Student: How can a nanobody grip a site that mixes greasy side chains with charged groups and exposed backbone? That is the problem posed by this bacterial DsrE family protein.

The target sequence is: MKKVAIFVHAGENELGRAVHGLLYAQEIHEAGGEVKLIFDGQGTLWIPRFEDPSHPMNPLYKKVKDLGVIEACEYCAGAFGAKEDIQKASIASVNEYEGHASIAKLISEDYQIITL

The starting nanobody is: EVQLLESGGGEVQPGGSLRLSCAASGSTLEFHLLSWYRQAPGKQREWVSTILDARRTYYAESVKGRFTISRDNAKNTLYLQMSSLRAEDTAVYYCARWDLYGSTPGYEISYWGQGTLVTVKP

Computed backbone of the complex, before any changes:
Amino acid sequence: MKKVAIFVHAGENELGRAVHGLLYAQEIHEAGGEVKLIFDGQGTLWIPRFEDPSHPMNPLYKKVKDLGVIEACEYCAGAFGAKEDIQKASIASVNEYEGHASIAKLISEDYQIITL
Amino acid sequence: EVQLLESGGGEVQPGGSLRLSCAASGSTLEFHLLSWYRQAPGKQREWVSTILDARRTYYAESVKGRFTISRDNAKNTLYLQMSSLRAEDTAVYYCARWDLYGSTPGYEISYWGQGTLVTVKP
């Protein structure tokens, strides 16, 4: 079984990259893979955007969220002002390396890494 | 200048069908996220449907199974096929484009059409 961690750094002008994070996570999960979808850097701002019921990708986001695979970098969420929104959405915050998600830990646990 | 122009609205009996079109000029619709929204009198604009590509489509629960979104890239046109229409479907329908890649900043809709009225008789 493949383990994949997808980091989404996509900025506000990169909706297509953020949406592909959702699509990749869904496809990998449906294929029986273990996946983490980690919103990182300014990408943490996508969580409050996708949580809006009027966002055209809210339905896809909700399907992926329901898989329990979405995480957010705690430090970056704070830095970009998304921390409360992420907590309200019940999205797990990760802080395993100096307040950030730990890519070295993921690699040591045999995750393949995709960055968007 | 990108412009979106809806057409195909009109009056229809309950249970009837209509096909809405949204013709684009000034830029291709290909490679962008396309949606329909609607606004009933006295209500807020609400999301209806999204097409991401030829196969991945999404629908509001209120229209699921009755409406079909599609696009024809050669004609640069977005469609909404509506069937089994009900009185609560009466609204002005707007097409919207979200730039997946490109020049429009922000987390908001890049372009709106002007709307086309659909009236389902009581």

Tutor: It has to cover nonpolar surface while giving partners to any polar groups it shields from water. All the structures and binding effects we discuss are predicted by computation, and none is measured. Each candidate is compared with the template, meaning the best design so far. Residues are numbered sequentially along each chain, without an antibody numbering scheme.

Student: The binder's Tyr101, in CDR3, rests against the target's Gly16. What does Tyr101Asp do?

Tutor: It is predicted to be tolerated, with no clear gain, so the template stays. Asp101 finds no lasting partner, and binder Leu100 loses its backbone hydrogen bond to Gly16. New hydrogen bonds, from binder Gly106 to target His55 and binder Tyr107 to target Glu12, may compensate.

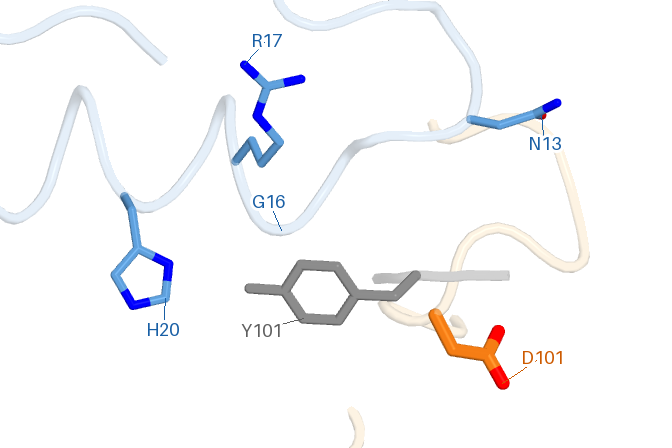
Tyr101Asp, with the old side chain gray, the new one orange, and target Asn13, Gly16, Arg17 and His20 blue. The close-ups each come from a single predicted structure, whose polar contacts are dashed; the text counts only contacts that most of the models share.

Student: Ser35 in CDR1 only grazes the target's Pro56. What about Ser35Leu?

Tutor: That substitution is predicted to be severely damaging. No reliable bound arrangement emerges, perhaps because leucine needs more room than exists beside Pro56.

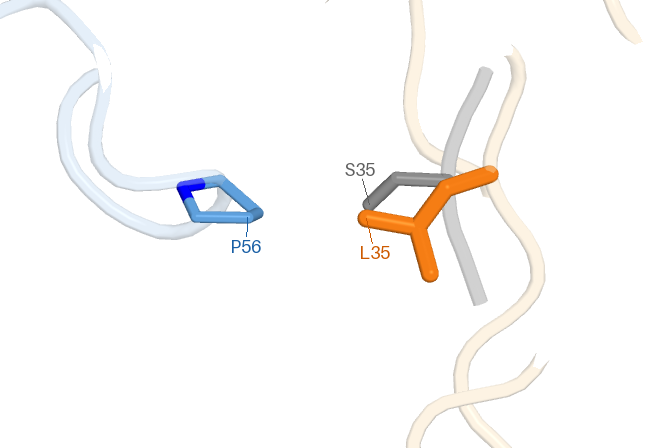
Ser35Leu beside target Pro56.

Student: Thr50 in CDR2 lies against target Pro56 and hydrogen-bonds to its backbone. How does Thr50Phe fare?

Tutor: Heavy damage is predicted, and the binder cannot be placed with confidence. Phenylalanine removes the hydrogen-bonding hydroxyl and adds a bulky ring, and either change could be responsible.

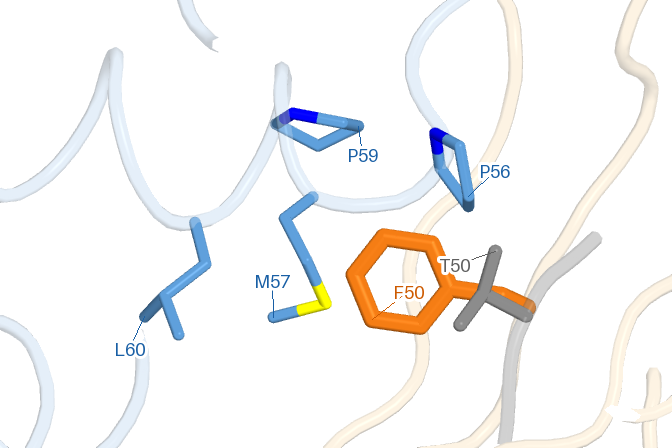
Thr50Phe with target Pro56, Met57, Pro59 and Leu60.

Student: Asp99 in CDR3 brushes the target's Leu15. What happens with Asp99Ile?

Tutor: It is predicted to be advantageous, and this candidate becomes the template. Ile99 still only brushes Leu15, while binder Trp98 and Tyr107 lose their packing against target His55 and Arg49, respectively. The contacts do not explain the gain, though shedding a charge near a nonpolar surface might help.

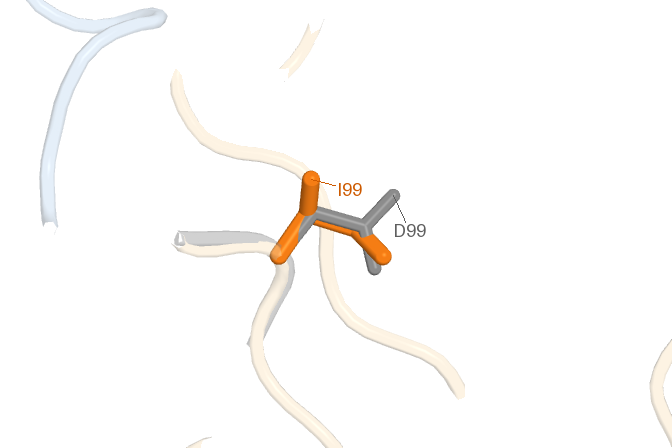
Asp99Ile, with no target residue near enough to draw.

Student: Next door, the binder's Trp98 leans on target Pro56. And Trp98Leu?

Tutor: The prediction is strongly damaging, with no dependable model of the complex. Leucine is also hydrophobic, so the broad, flat shape of tryptophan probably matters. Aromatic faces often pair well with proline rings.

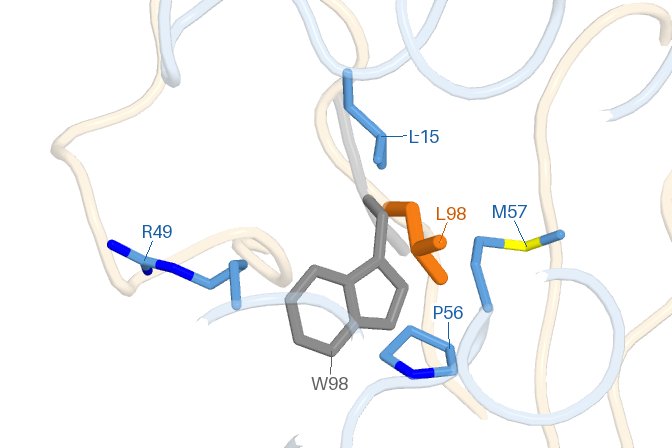
Trp98Leu with target Leu15, Arg49, Pro56 and Met57.

Student: Arg56 in CDR2 lies against Leu23 on a target helix. What does Arg56Ser change?

Tutor: It is predicted to be tolerated, and the template keeps arginine. Serine makes no persistent contact, which suggests that arginine's packing brings little net benefit.

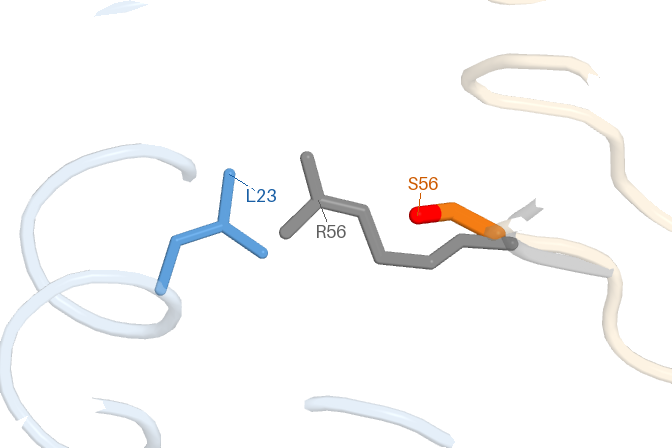
Arg56Ser near target Leu23.

Student: And Arg56Asn, replacing the same contact with Leu23?

Tutor: This one is predicted to be advantageous and joins Ile99 in the template. Asn56 lightly touches target Leu23 and Gln26, while binder Glu108 gains a backbone hydrogen bond with target Glu12. Serine also removes the charge, so that alone seems insufficient. Asparagine may let the binder settle a little differently.

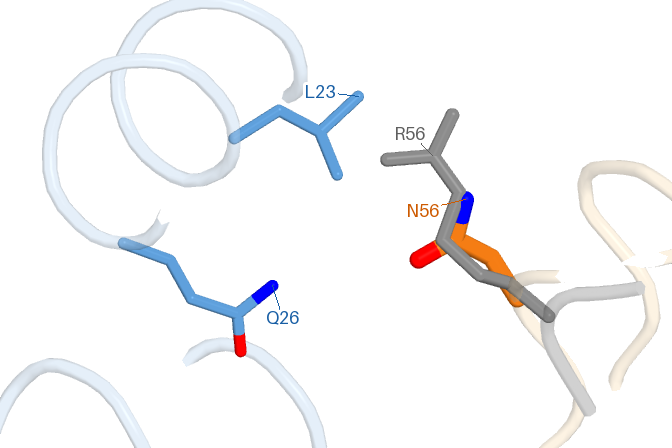
Arg56Asn near target Leu23 and Gln26.

Student: Back at binder Thr50, now touching target Met57 as well as bonding to Pro56, what does Thr50Arg do?

Tutor: It is predicted to be highly damaging, leaving no credible binding geometry. A long, charged side chain probably cannot fit where threonine approaches the target backbone.

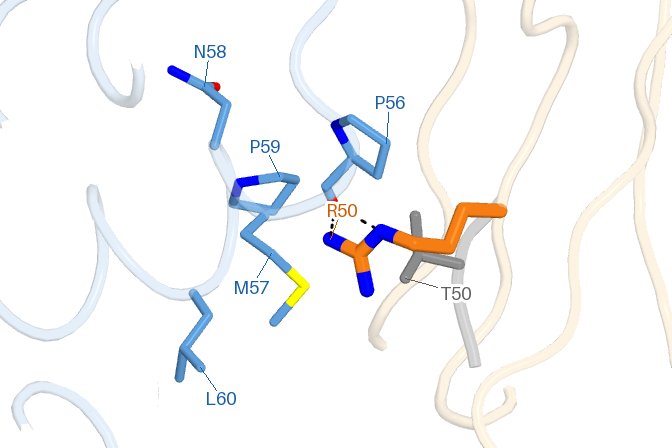
Thr50Arg with the target stretch from Pro56 to Leu60.

Student: In this template, Tyr107 of CDR3 only skims target Glu12 and Asn13. How about Tyr107Gly?

Tutor: The substitution is predicted to be advantageous, so it is carried forward. Gly107 skims the same residues, and direct contacts offer no explanation. Glycine allows backbone angles that other residues disfavor, which may help the loop lie along the target.

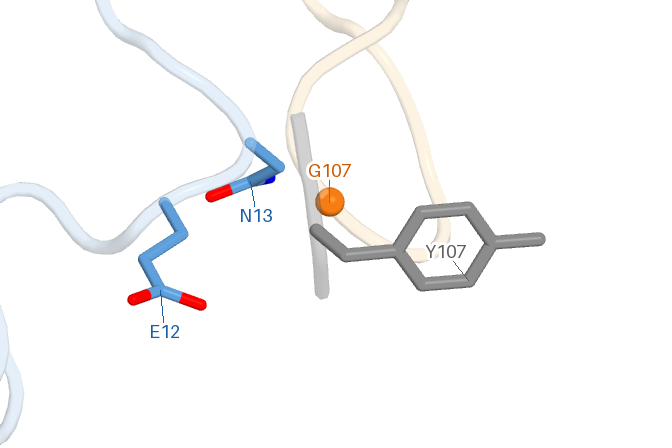
Tyr107Gly beside target Glu12 and Asn13.

Student: Binder Thr50 still touches and hydrogen-bonds to target Pro56. What does Thr50Phe do on this new template?

Tutor: Again it is predicted to be severely damaging, without a trustworthy complex. The substitutions made elsewhere apparently do nothing to accommodate the ring.

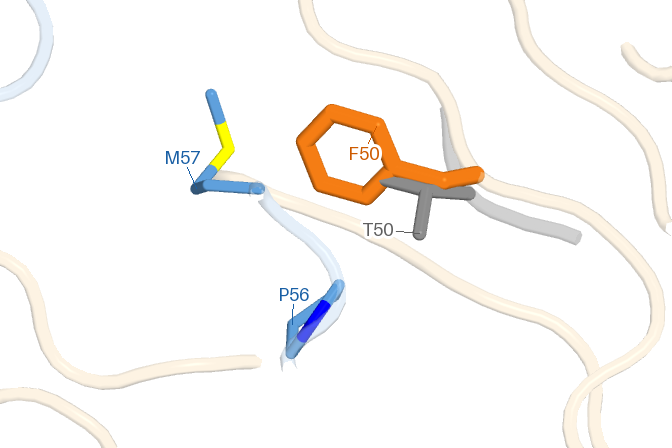
Thr50Phe beside target Pro56 and Met57.

Student: What if binder Trp98, still against target Pro56, undergoes Trp98Ile?

Tutor: A large loss is predicted. Ile98 keeps contact with Pro56, but binder Thr104 loses its hydrogen bonds to target Asn13, and binder Tyr58 parts from target Lys63. Taken with the leucine candidate, this suggests that tryptophan also braces the surrounding interface in a way smaller aliphatic groups cannot.

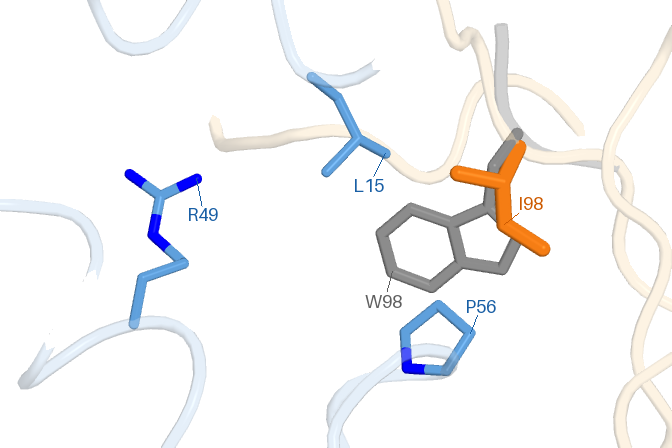
Trp98Ile with target Leu15, Arg49 and Pro56.

Student: Leu100 in CDR3 nestles against target Leu15, Gly16 and Val19, with a backbone hydrogen bond to Gly16. What follows from Leu100Tyr?

Tutor: It is predicted to be tolerated, leaving the template unchanged. Tyr100 keeps the backbone bond and trades Leu15 for packing and a hydrogen bond with target His20. Binder Ser103 gains a bond to target Asn13, but binder Leu52 and Tyr58 lose touch with target Leu23 and Lys63, respectively. Gains and losses plausibly cancel.

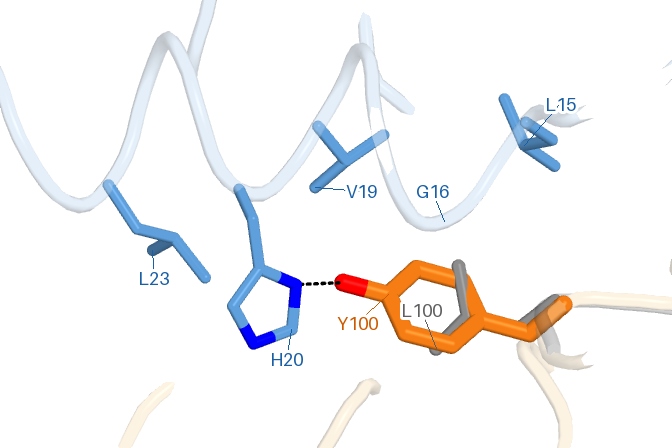
Leu100Tyr with target Leu15, Gly16, Val19, His20 and Leu23.

Student: Leu33 in CDR1 sits against target Pro56 and Met57. What is expected of Leu33Phe?

Tutor: It is predicted to be very damaging, and the binder's placement becomes uncertain. The larger, rigid ring may not fit the space that leucine fills.

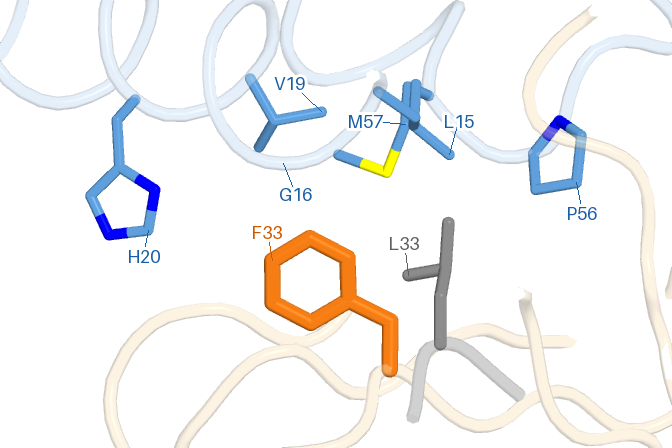
Leu33Phe with target residues including Val19, Pro56 and Met57.

Student: Binder Gly107 makes only glancing contact with target Glu12 and Asn13. What about Gly107Ala?

Tutor: It is predicted to be damaging, though less drastically. Alanine's own contacts are similar, but the loop's hydrogen bonds to Asn13 rearrange, binder Leu100 loses target Val19, and binder Tyr58 loses target Lys63. With glycine favored over both alanine and tyrosine, backbone freedom is a plausible reason.

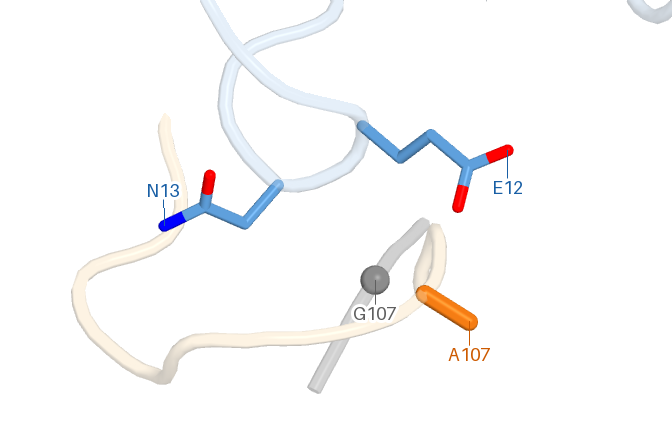
Gly107Ala beside target Glu12 and Asn13.

Student: And Leu33Pro, at the binder leucine that meets target Pro56 and Met57?

Tutor: Severe damage is predicted, with no convincing bound structure. Proline is shorter and constrains the backbone, so it may both remove packing and distort CDR1.

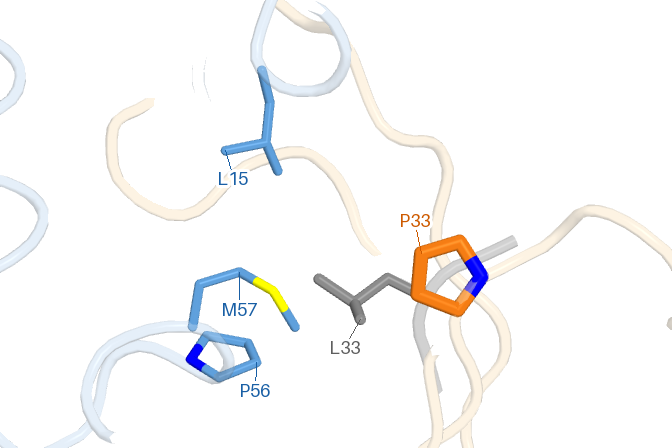
Leu33Pro with target Leu15, Pro56 and Met57.

Student: Glu108 in CDR3 touches target Trp46 and Arg49, forms a salt bridge with that arginine, and hydrogen-bonds to His55 and, backbone to backbone, Glu12. What does Glu108His do?

Tutor: This candidate is predicted to be strongly damaging to binding. His108 holds no stable contact, and binder Tyr58 loses target Lys63. Histidine lacks the negative charge that complements Arg49, which probably releases this end of the loop.

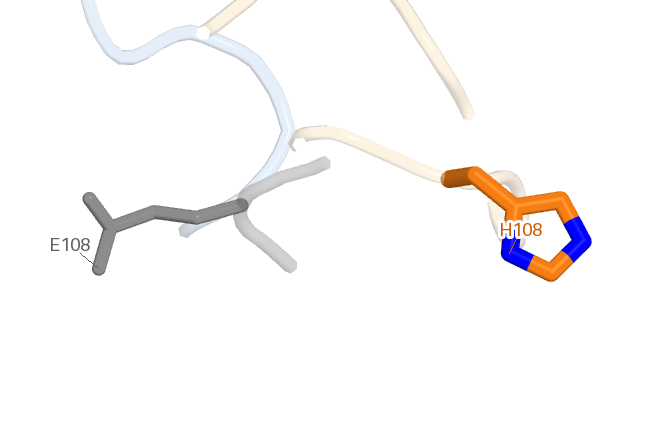
Glu108His, with the old binder overlaid on the new pose and no target residue near enough to draw.

Student: What about Thr50Leu, where the binder's threonine touches target Pro56 and bonds to its backbone?

Tutor: It too is predicted to be highly damaging, and no well-defined complex results. Leucine, phenylalanine and arginine are all larger than threonine and all lack its hydroxyl, so crowding cannot be separated from loss of the hydrogen bond.

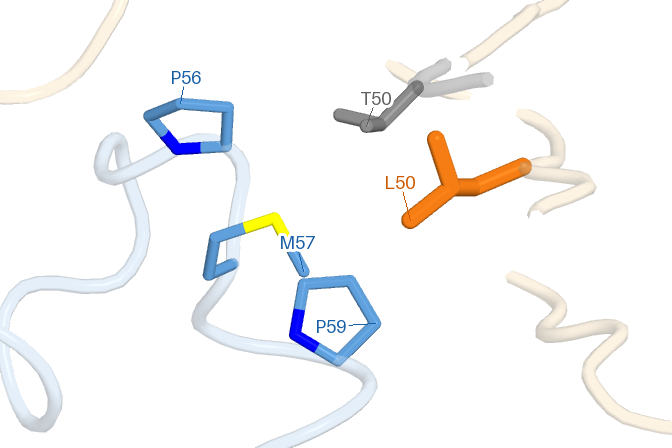
Thr50Leu with target Pro56, Met57 and Pro59.

Student: Which design comes out best overall?

Tutor: The one carrying Arg56Asn/Asp99Ile/Tyr107Gly. It is predicted to be far better than the start, and its interface is modelled with confidence.

Its sequence is: EVQLLESGGGEVQPGGSLRLSCAASGSTLEFHLLSWYRQAPGKQREWVSTILDARNTYYAESVKGRFTISRDNAKNTLYLQMSSLRAEDTAVYYCARWILYGSTPGGEISYWGQGTLVTVKP

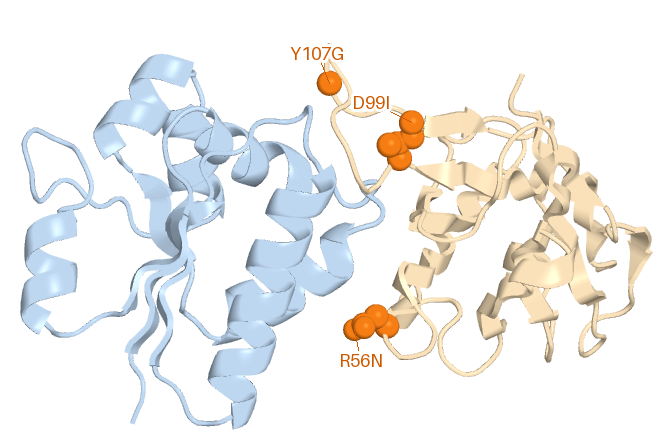
The whole final complex, with the target pale blue, the binder pale orange, and side chains that differ from the start as orange spheres.

Student: So what does this target want from a binder?

Tutor: The predictions favor a close fit around the target's Pro56 and Met57. On the binder, that means leucine's shape at 33, a small residue such as serine at 35, a compact hydrogen-bonding threonine at 50, and tryptophan's broad ring at 98. They also favor glutamate at 108, facing target Arg49 and His55.

Around that core, binder Trp47, Leu52 and Tyr58 cover nonpolar helix surface, while Tyr37 and Thr104 bond to the target backbone, although no candidate substitutes these residues. Binder position 100 accepts leucine or tyrosine, both keeping the backbone bond to target Gly16, and 101 tolerates aspartate in the starting design.

Where the binder touches only lightly, the predictions prefer asparagine at 56, isoleucine at 99 and glycine at 107, possibly through their effects on loop shape. They argue against extra bulk at 33, 35 or 50, proline at 33, smaller aliphatic residues at 98, a side chain at 107, and giving up the carboxylate at 108.